The target is a 3-hydroxyacyl-ACP dehydratase from Elusimicrobiaceae, possibly a single domain of it: MSLETALKNCFTGRRENRFLYLIPPGFPAFEGHFPGNPLLPAVCQTGLCADALSRQEGKPLEISAVARAKFMRPVLPGAQVQITLTPRPDGKTLCELADPISGQKFSQIIVQVKERV

The starting binder was a nanobody: QVQLVESGGGLVQAGDSLRVSCAGSGFTFSNYFLGWFRQAPGKEREFVASINNNGVTFYADSVRGRFTISRDNAESMMYLQMNSLKPEDTAVYYCAALPVPIWGELKGPGKWYWGQGTQVTVSS

Predicted starting complex, target first:
Amino acid sequence: MSLETALKNCFTGRRENRFLYLIPPGFPAFEGHFPGNPLLPAVCQTGLCADALSRQEGKPLEISAVARAKFMRPVLPGAQVQITLTPRPDGKTLCELADPISGQKFSQIIVQVKERV
Amino acid sequence: QVQLVESGGGLVQAGDSLRVSCAGSGFTFSNYFLGWFRQAPGKEREFVASINNNGVTFYADSVRGRFTISRDNAESMMYLQMNSLKPEDTAVYYCAALPVPIWGELKGPGKWYWGQGTQVTVSS
């Protein structure tokens, strides 16, 4: 199973511009990252942003640029993640990853996307 | 109240197969991410296999190709079919359940529910 497919399978629901994911303990990217301290790599978090945007736009999108990324709290095995998508005046999208219960922020990632051919 | 009860553990020979089961009660089985973990003496509990609410499976590398996880939501049962067992598979096997986040039914993050465990012993 590709990493992209594994990320898509973490999706559990959408309400307006908010997208819910469950990051399972057996998620492939935890293997080797890091022994005794598993955490979700940044590339997986941008991959979730691409998945949420693809669902919102109804077409396959990929990240063409990451304009800014700020990582405040690690995403651990078993985490529930809410992604909130906010359009920006410059045409990019702010992706905010947070715990949907507590509101604690994991990351803020500003991305530009393009349609995957 | 969420309850999970494992069964089907036992003593087997290396190369044998064994199927362990997990019965769930007190929750809507289909709204939960389910998994098997194991703990050998003197070691930390480790992930074995999981199955999400849509039937997608994940496996630890050490069991991939030998173990098969499945779920029967109608009967509130989860299974682990263990083939080609090795002495290093000896452990207490725990079933576990984690609520899938659903709008209107959100649960606290990282709250796993655990069974009591069933012993699997593989002799050489």

The site ran from the target's helical Ala6, Asn9 and Cys10, through Phe11, to strands bearing Thr12, Arg15, Arg18, Leu20, Leu22 and Gln80. Beside these lay the stretch from Pro24 to Pro28 and a loop holding Pro100 and Ile101. Both chains are numbered sequentially, without an antibody scheme, and edits always refer to the binder. All structures and binding outcomes here were predicted by a model, not measured.

The first variant combined p.Val56Asn in CDR2 with p.Gly108Ala in CDR3. Val56 had rested against target Asn9, and Gly108 had grazed target Ile101. The pair was predicted to bind better and became the incumbent, the design to beat. Asn56 still met Asn9, while Ala108 made no lasting contact. Binder Asn52 and Asn53 gained hydrogen bonds to the backbone of target Phe11 and Thr12, respectively, which may have outweighed some lost packing elsewhere.

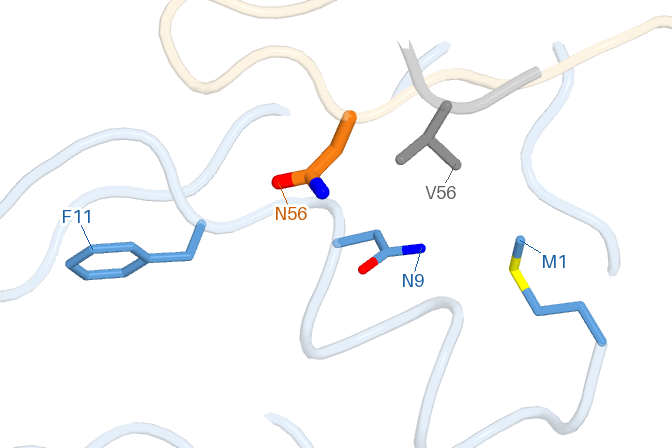
The edit p.Val56Asn near target Met1, Asn9 and Phe11, with the old side chain gray, the new one orange and target residues blue. Dashes in these pictures mark polar contacts in a single prediction; a bond that most other predictions lack is treated as absent in the text.

Next came p.Asn54His and p.Gly110Asp. Asn54 had hydrogen-bonded to the target's Phe11 backbone, and Gly110 had brushed target Ile101. The modelled interaction got weaker. His54 lay against Phe11 and Thr12 and bonded to the Thr12 backbone instead, while Asp110 had no stable partner. Either edit could have been responsible.

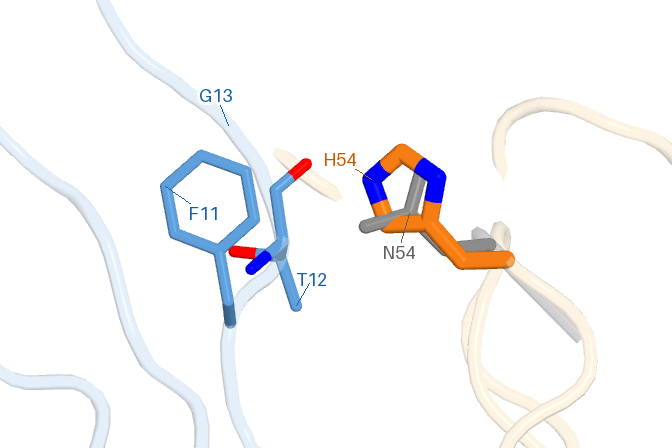
The edit p.Asn54His beside target Phe11, Thr12 and Gly13.

Another variant paired p.Asn54Asp, at that same hydrogen bond, with p.Tyr59Phe, whose tyrosine had just reached target Gly26. It was computed to be highly unfavorable, and the binder could not be placed reliably. Aspartate lacks asparagine's hydrogen-bond donor, a possible cause, though the lost tyrosine hydroxyl could also have mattered.

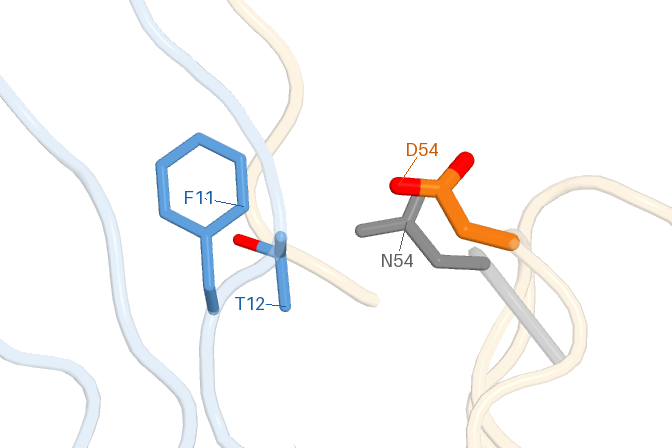
The edit p.Asn54Asp beside target Phe11 and Thr12.

The edits p.Asn53Leu and p.Phe58Leu were tried together. Asn53 had bonded to the target's Thr12 backbone, and Phe58 had nestled among target Ala6, Asn9, Cys10, Pro24, Phe27 and Pro28. Predicted binding was far worse, with no dependable pose. Leucine offers neither an amide nor a flat ring, so both swaps were plausible culprits.

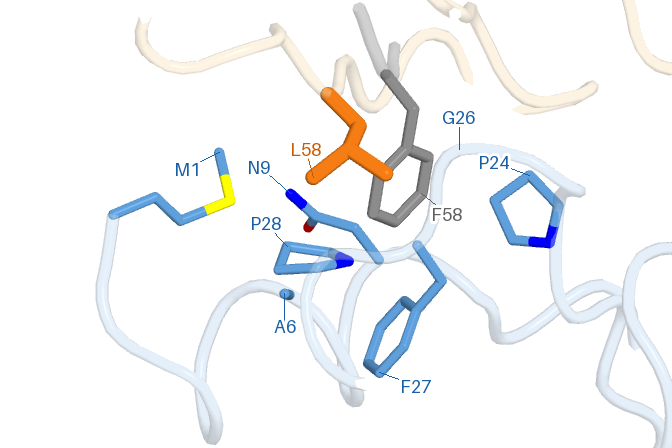
The edit p.Phe58Leu among target Ala6, Asn9, Pro24, Phe27 and Pro28.

On its own, p.Asn52Met replaced an amide bonded to the backbone of target Asn9 and Phe11. This was expected to hurt. Met52 leaned on target Leu22, and binder Asn53 and Asn54 lost their backbone bonds too, suggesting that Asn52 held its neighbours in place.

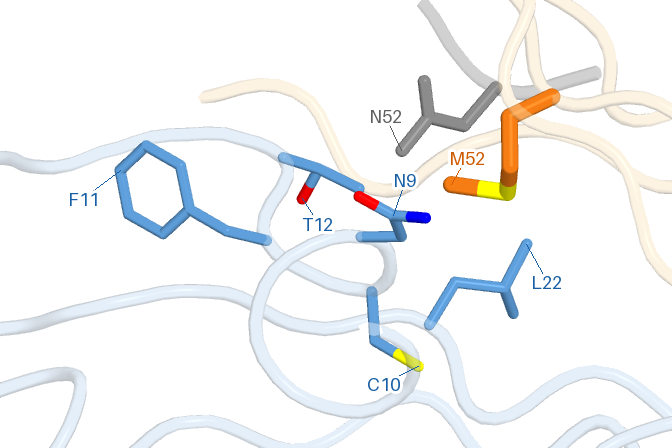
The edit p.Asn52Met with target Asn9, Phe11, Thr12 and Leu22.

In CDR3, p.Gly104Asn added a side chain where glycine had skimmed target Arg15. The modelled interaction became much weaker, and the pose was uncertain. So faint an original contact did not explain the loss.

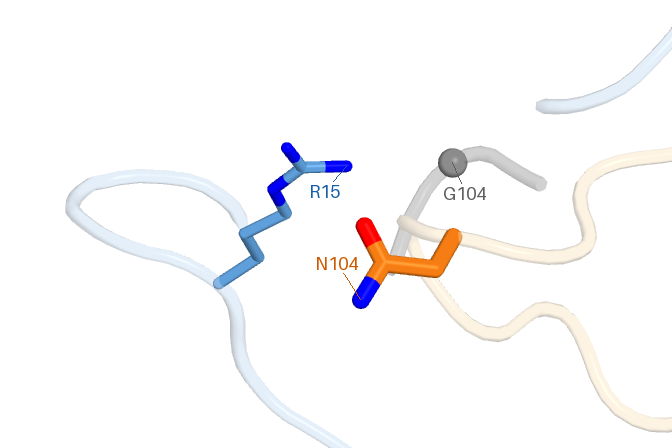
The edit p.Gly104Asn near target Arg15, with the variant overlaid on the earlier pose.

With p.Phe58Asp, a carboxylate replaced the ring lodged between the target's Ala6 and Pro28. The variant was predicted to bind far worse and had no trustworthy placement. A small, charged group probably suited this largely nonpolar pocket poorly.

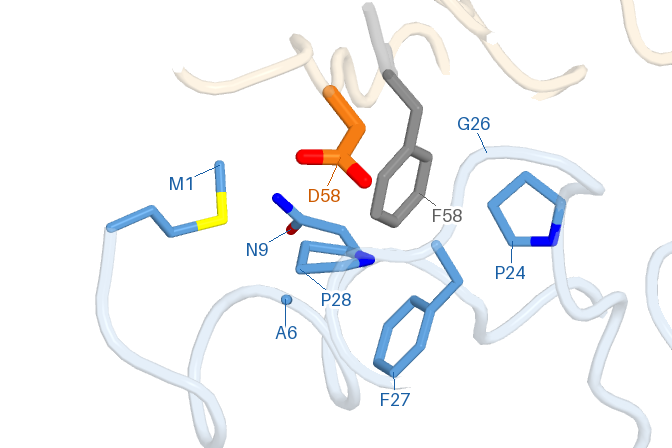
The edit p.Phe58Asp among target Ala6, Asn9, Pro24, Phe27 and Pro28.

The edit p.Val100Ile lengthened a CDR3 side chain that had only just reached target Thr12 and Gln80. It was computed to be favorable and joined the incumbent. Ile100 sat firmly against Thr12, its extra carbon apparently closing a small gap.

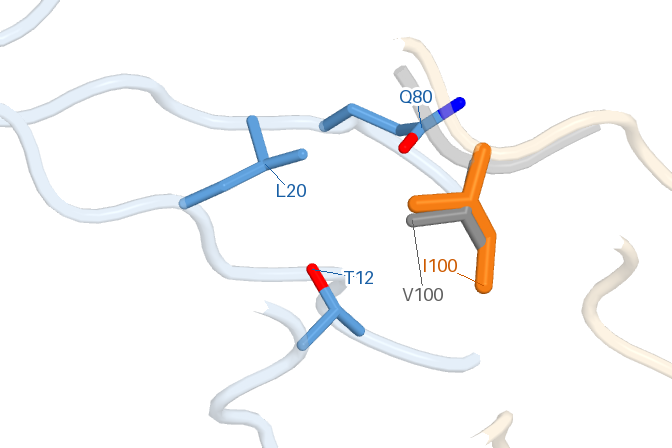
The edit p.Val100Ile with target Thr12, Leu20 and Gln80.

Then p.Trp103Phe shrank a ring that had spread over target Arg14, Arg15, Arg18, Leu20 and Gln82. Predicted binding was worse. Phe103 lost Gln82 and picked up Gly13, the pose shifted, and binder Asn52 and Asn53 lost their bonds to target Phe11 and Thr12. Tryptophan's broader face may have steadied the whole arrangement.

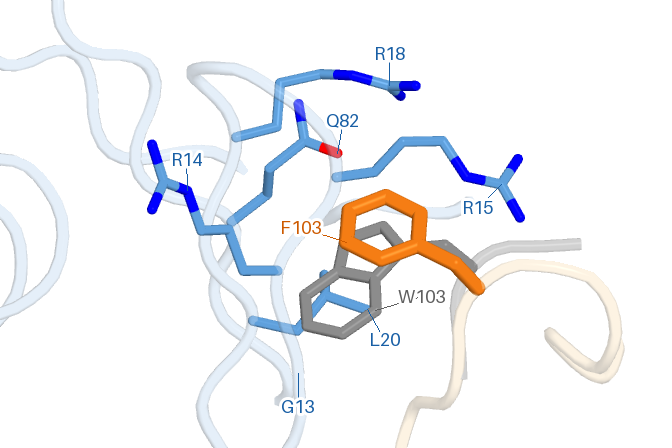
The edit p.Trp103Phe near target Arg14, Arg15, Arg18, Leu20 and Gln82, with the old binder overlaid on the new pose.

The following variant joined p.Gly104Asp to p.Leu106Gln. By then Gly104 had no consistent contact, while Leu106 lay against target Ile101. The pair was expected to help, and both were carried forward. Asp104 lightly touched target Arg15 and Arg18, and Gln106 let go of Ile101. Attraction between the acid and the arginines could explain why this variant fared differently from the one with neutral Asn104, but the two edits were not separated.

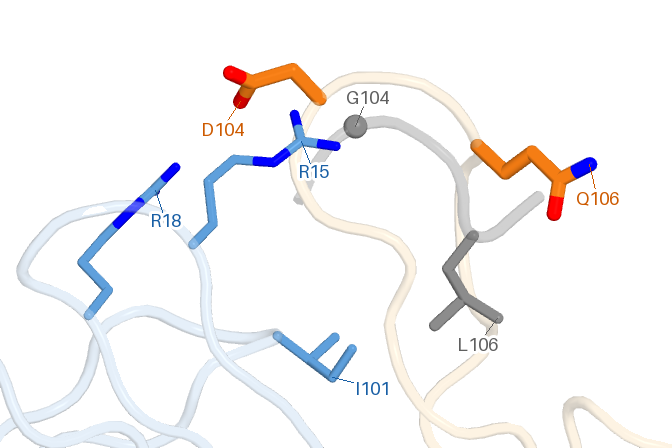
The edits p.Gly104Asp and p.Leu106Gln with target Arg15, Arg18 and Ile101.

The edit p.Phe58Tyr added a hydroxyl to the ring held among target Ala6, Cys10, Phe27 and their neighbours. This was computed to be strongly unfavorable, leaving the pose unresolved. The pocket may have lacked room, or a partner, for the polar tip.

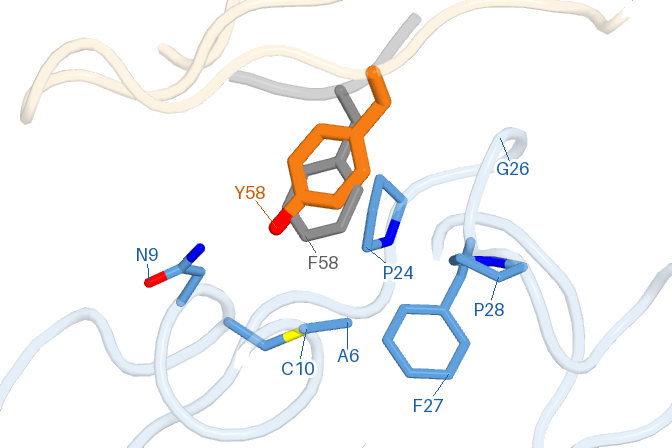
The edit p.Phe58Tyr among target Ala6, Cys10, Pro24, Phe27 and Pro28.

Two reversions, p.Asn56Val and p.Gln106Leu, came next. Asn56 had touched target Asn9, and Gln106 had no regular partner. The modelled interaction got far weaker. Val56 kept Asn9 and Leu106 met target Pro100 and Ile101, but the pose moved, and binder Asn52 and Asn53 lost their bonds to target Phe11 and Thr12. The added hydrophobic contact apparently could not compensate.

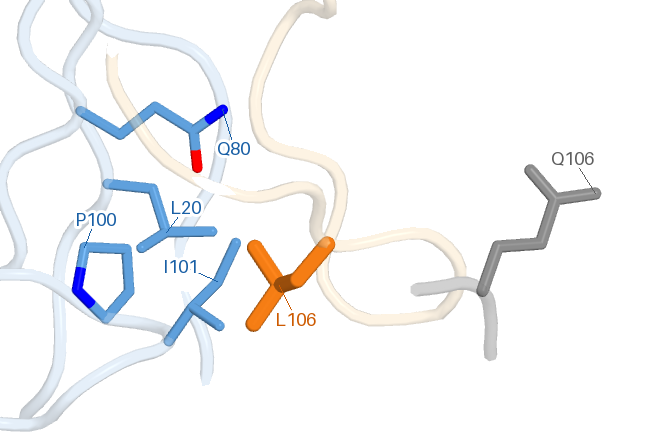
The edit p.Gln106Leu near target Gln80, Pro100 and Ile101, with the old binder overlaid on the new pose.

One variant combined p.Phe58Tyr with p.Trp103Phe, altering the ring in the target's Ala6 pocket and the ring then lying on target Arg15, Arg18 and Leu20. It was predicted to bind worse. Phe103 kept those partners and added Arg14, but Tyr58 touched only target Pro24 and Gly26, and binder Asn52 and Asn53 lost their backbone bonds. Tyrosine seemingly sat outside the pocket. The contacts left unexplained why the penalty was smaller than for Tyr58 alone.

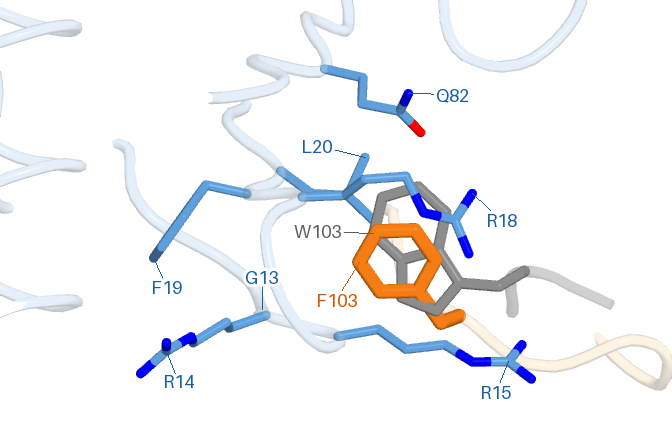
The edit p.Trp103Phe with target Arg14, Arg15, Arg18 and Leu20.

The adjacent edits p.Pro101Leu and p.Ile102Thr followed. Binder Pro101 had contacted target Leu20, Gln80, Pro100 and Ile101, whereas Ile102 had no persistent contact. Predicted binding was about the same, so the incumbent stayed. Leu101 kept target Pro100 and made a backbone hydrogen bond to Gln80, perhaps offsetting the lost packing, which included binder Leu98's contact with Gln80. Thr102 remained unengaged.

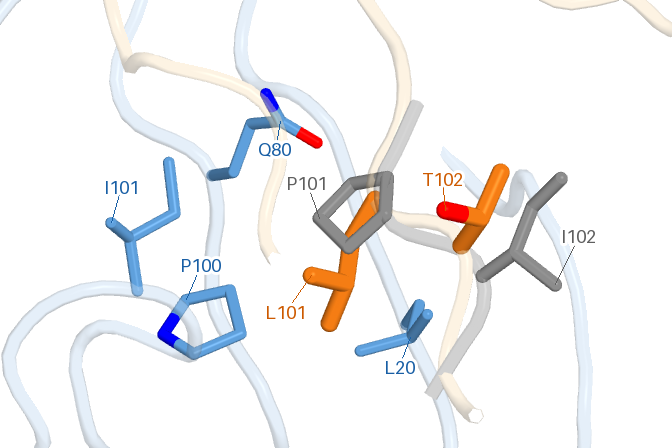
The edits p.Pro101Leu and p.Ile102Thr with target Leu20, Gln80, Pro100 and Ile101.

Pairing p.Asn56Val with p.Trp103Phe changed the residue on target Asn9 and the ring on target Arg15, Arg18 and Leu20. This was expected to hurt badly. Both replacements kept those contacts, and Phe103 added Arg14 and a backbone bond to Arg15. Yet binder Asn52 and Asn53 again lost their bonds to target Phe11 and Thr12, which probably mattered more.

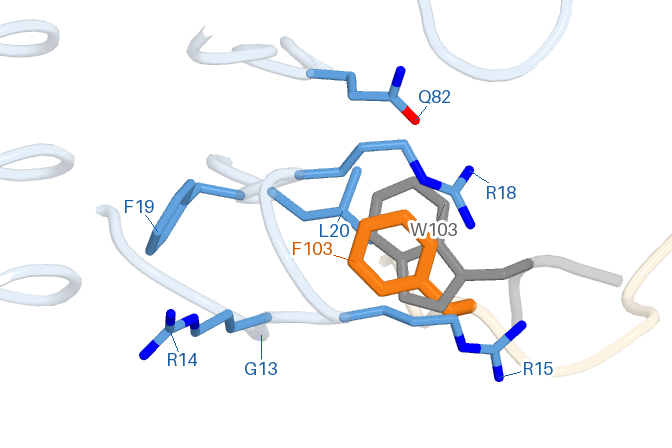
The edit p.Trp103Phe among target Arg14, Arg15, Arg18 and Leu20.

The edit p.Leu98Phe enlarged a CDR3 residue resting on target Gln80. The variant was predicted to bind much worse, and no reliable complex emerged. The rigid ring may have been too bulky there.

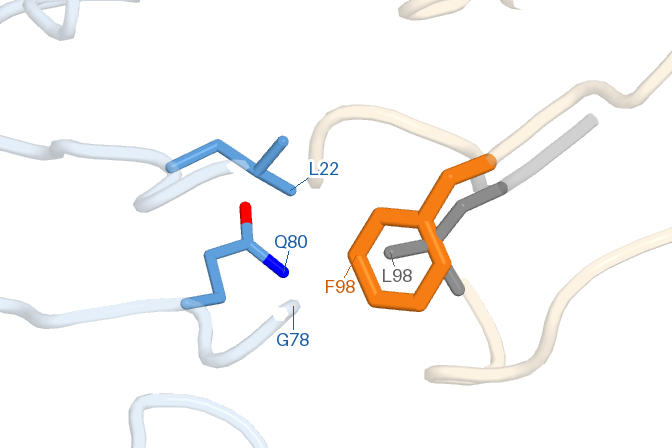
The edit p.Leu98Phe with target Leu22, Gly78 and Gln80.

In another pairing, p.Trp103Phe came with p.Gly110Ser. Trp103 had covered target Arg15, Arg18 and Leu20, and Gly110 had grazed target Ile101. The result was computed to be very unfavorable. Ser110 settled against Ile101, but Phe103 had no sustained contact, hinting that CDR3 had lost an anchor through one or both edits.

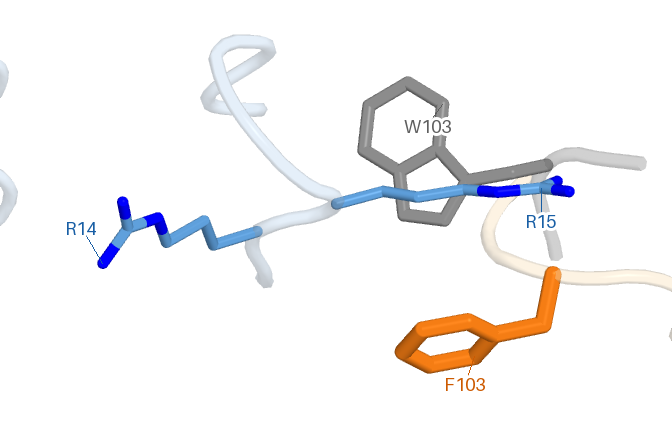
The edit p.Trp103Phe near target Arg14 and Arg15, with the old binder overlaid on the new pose.

The best design carried p.Val56Asn, p.Val100Ile, p.Gly104Asp, p.Leu106Gln and p.Gly108Ala. It had a confidently modelled interface and was predicted to bind far better than the start: QVQLVESGGGLVQAGDSLRVSCAGSGFTFSNYFLGWFRQAPGKEREFVASINNNGNTFYADSVRGRFTISRDNAESMMYLQMNSLKPEDTAVYYCAALPIPIWDEQKAPGKWYWGQGTQVTVSS

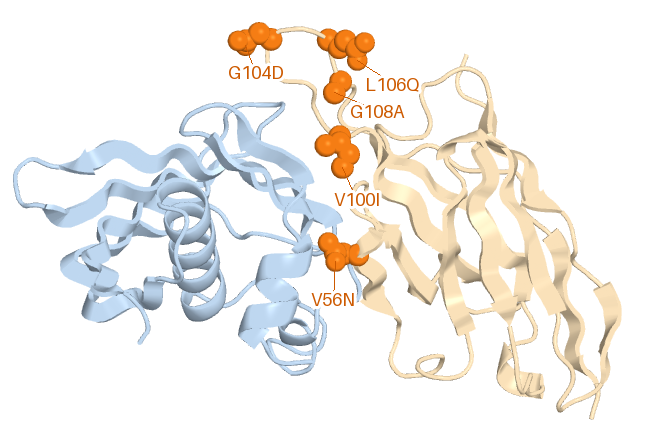
The final complex, with the target pale blue, the binder pale orange and the changed side chains as orange spheres.

On this target, the predictions favor a polar CDR2, with asparagines at binder positions 52 to 54 bonding to the backbone of target Asn9, Phe11 and Thr12. They also favor two aromatic anchors: Phe58 in the pocket by target Ala6 and Phe27, and Trp103 across target Arg15, Arg18 and Leu20. Aliphatic side chains suited binder positions 98 and 100, with leucine against target Gln80 and isoleucine against Thr12. Binder Phe33, Phe37 and Phe47 covered the target's Leu22 to Gly26 stretch but were never varied.

The predictions also lean toward binder Asn56 with Ala108, and Asp104 with Gln106, though these were gained only in pairs. They argue against a polar or charged group at 58, a smaller ring at 103, phenylalanine at 98, asparagine at 104, and any new packing that comes at the cost of the CDR2 hydrogen bonds.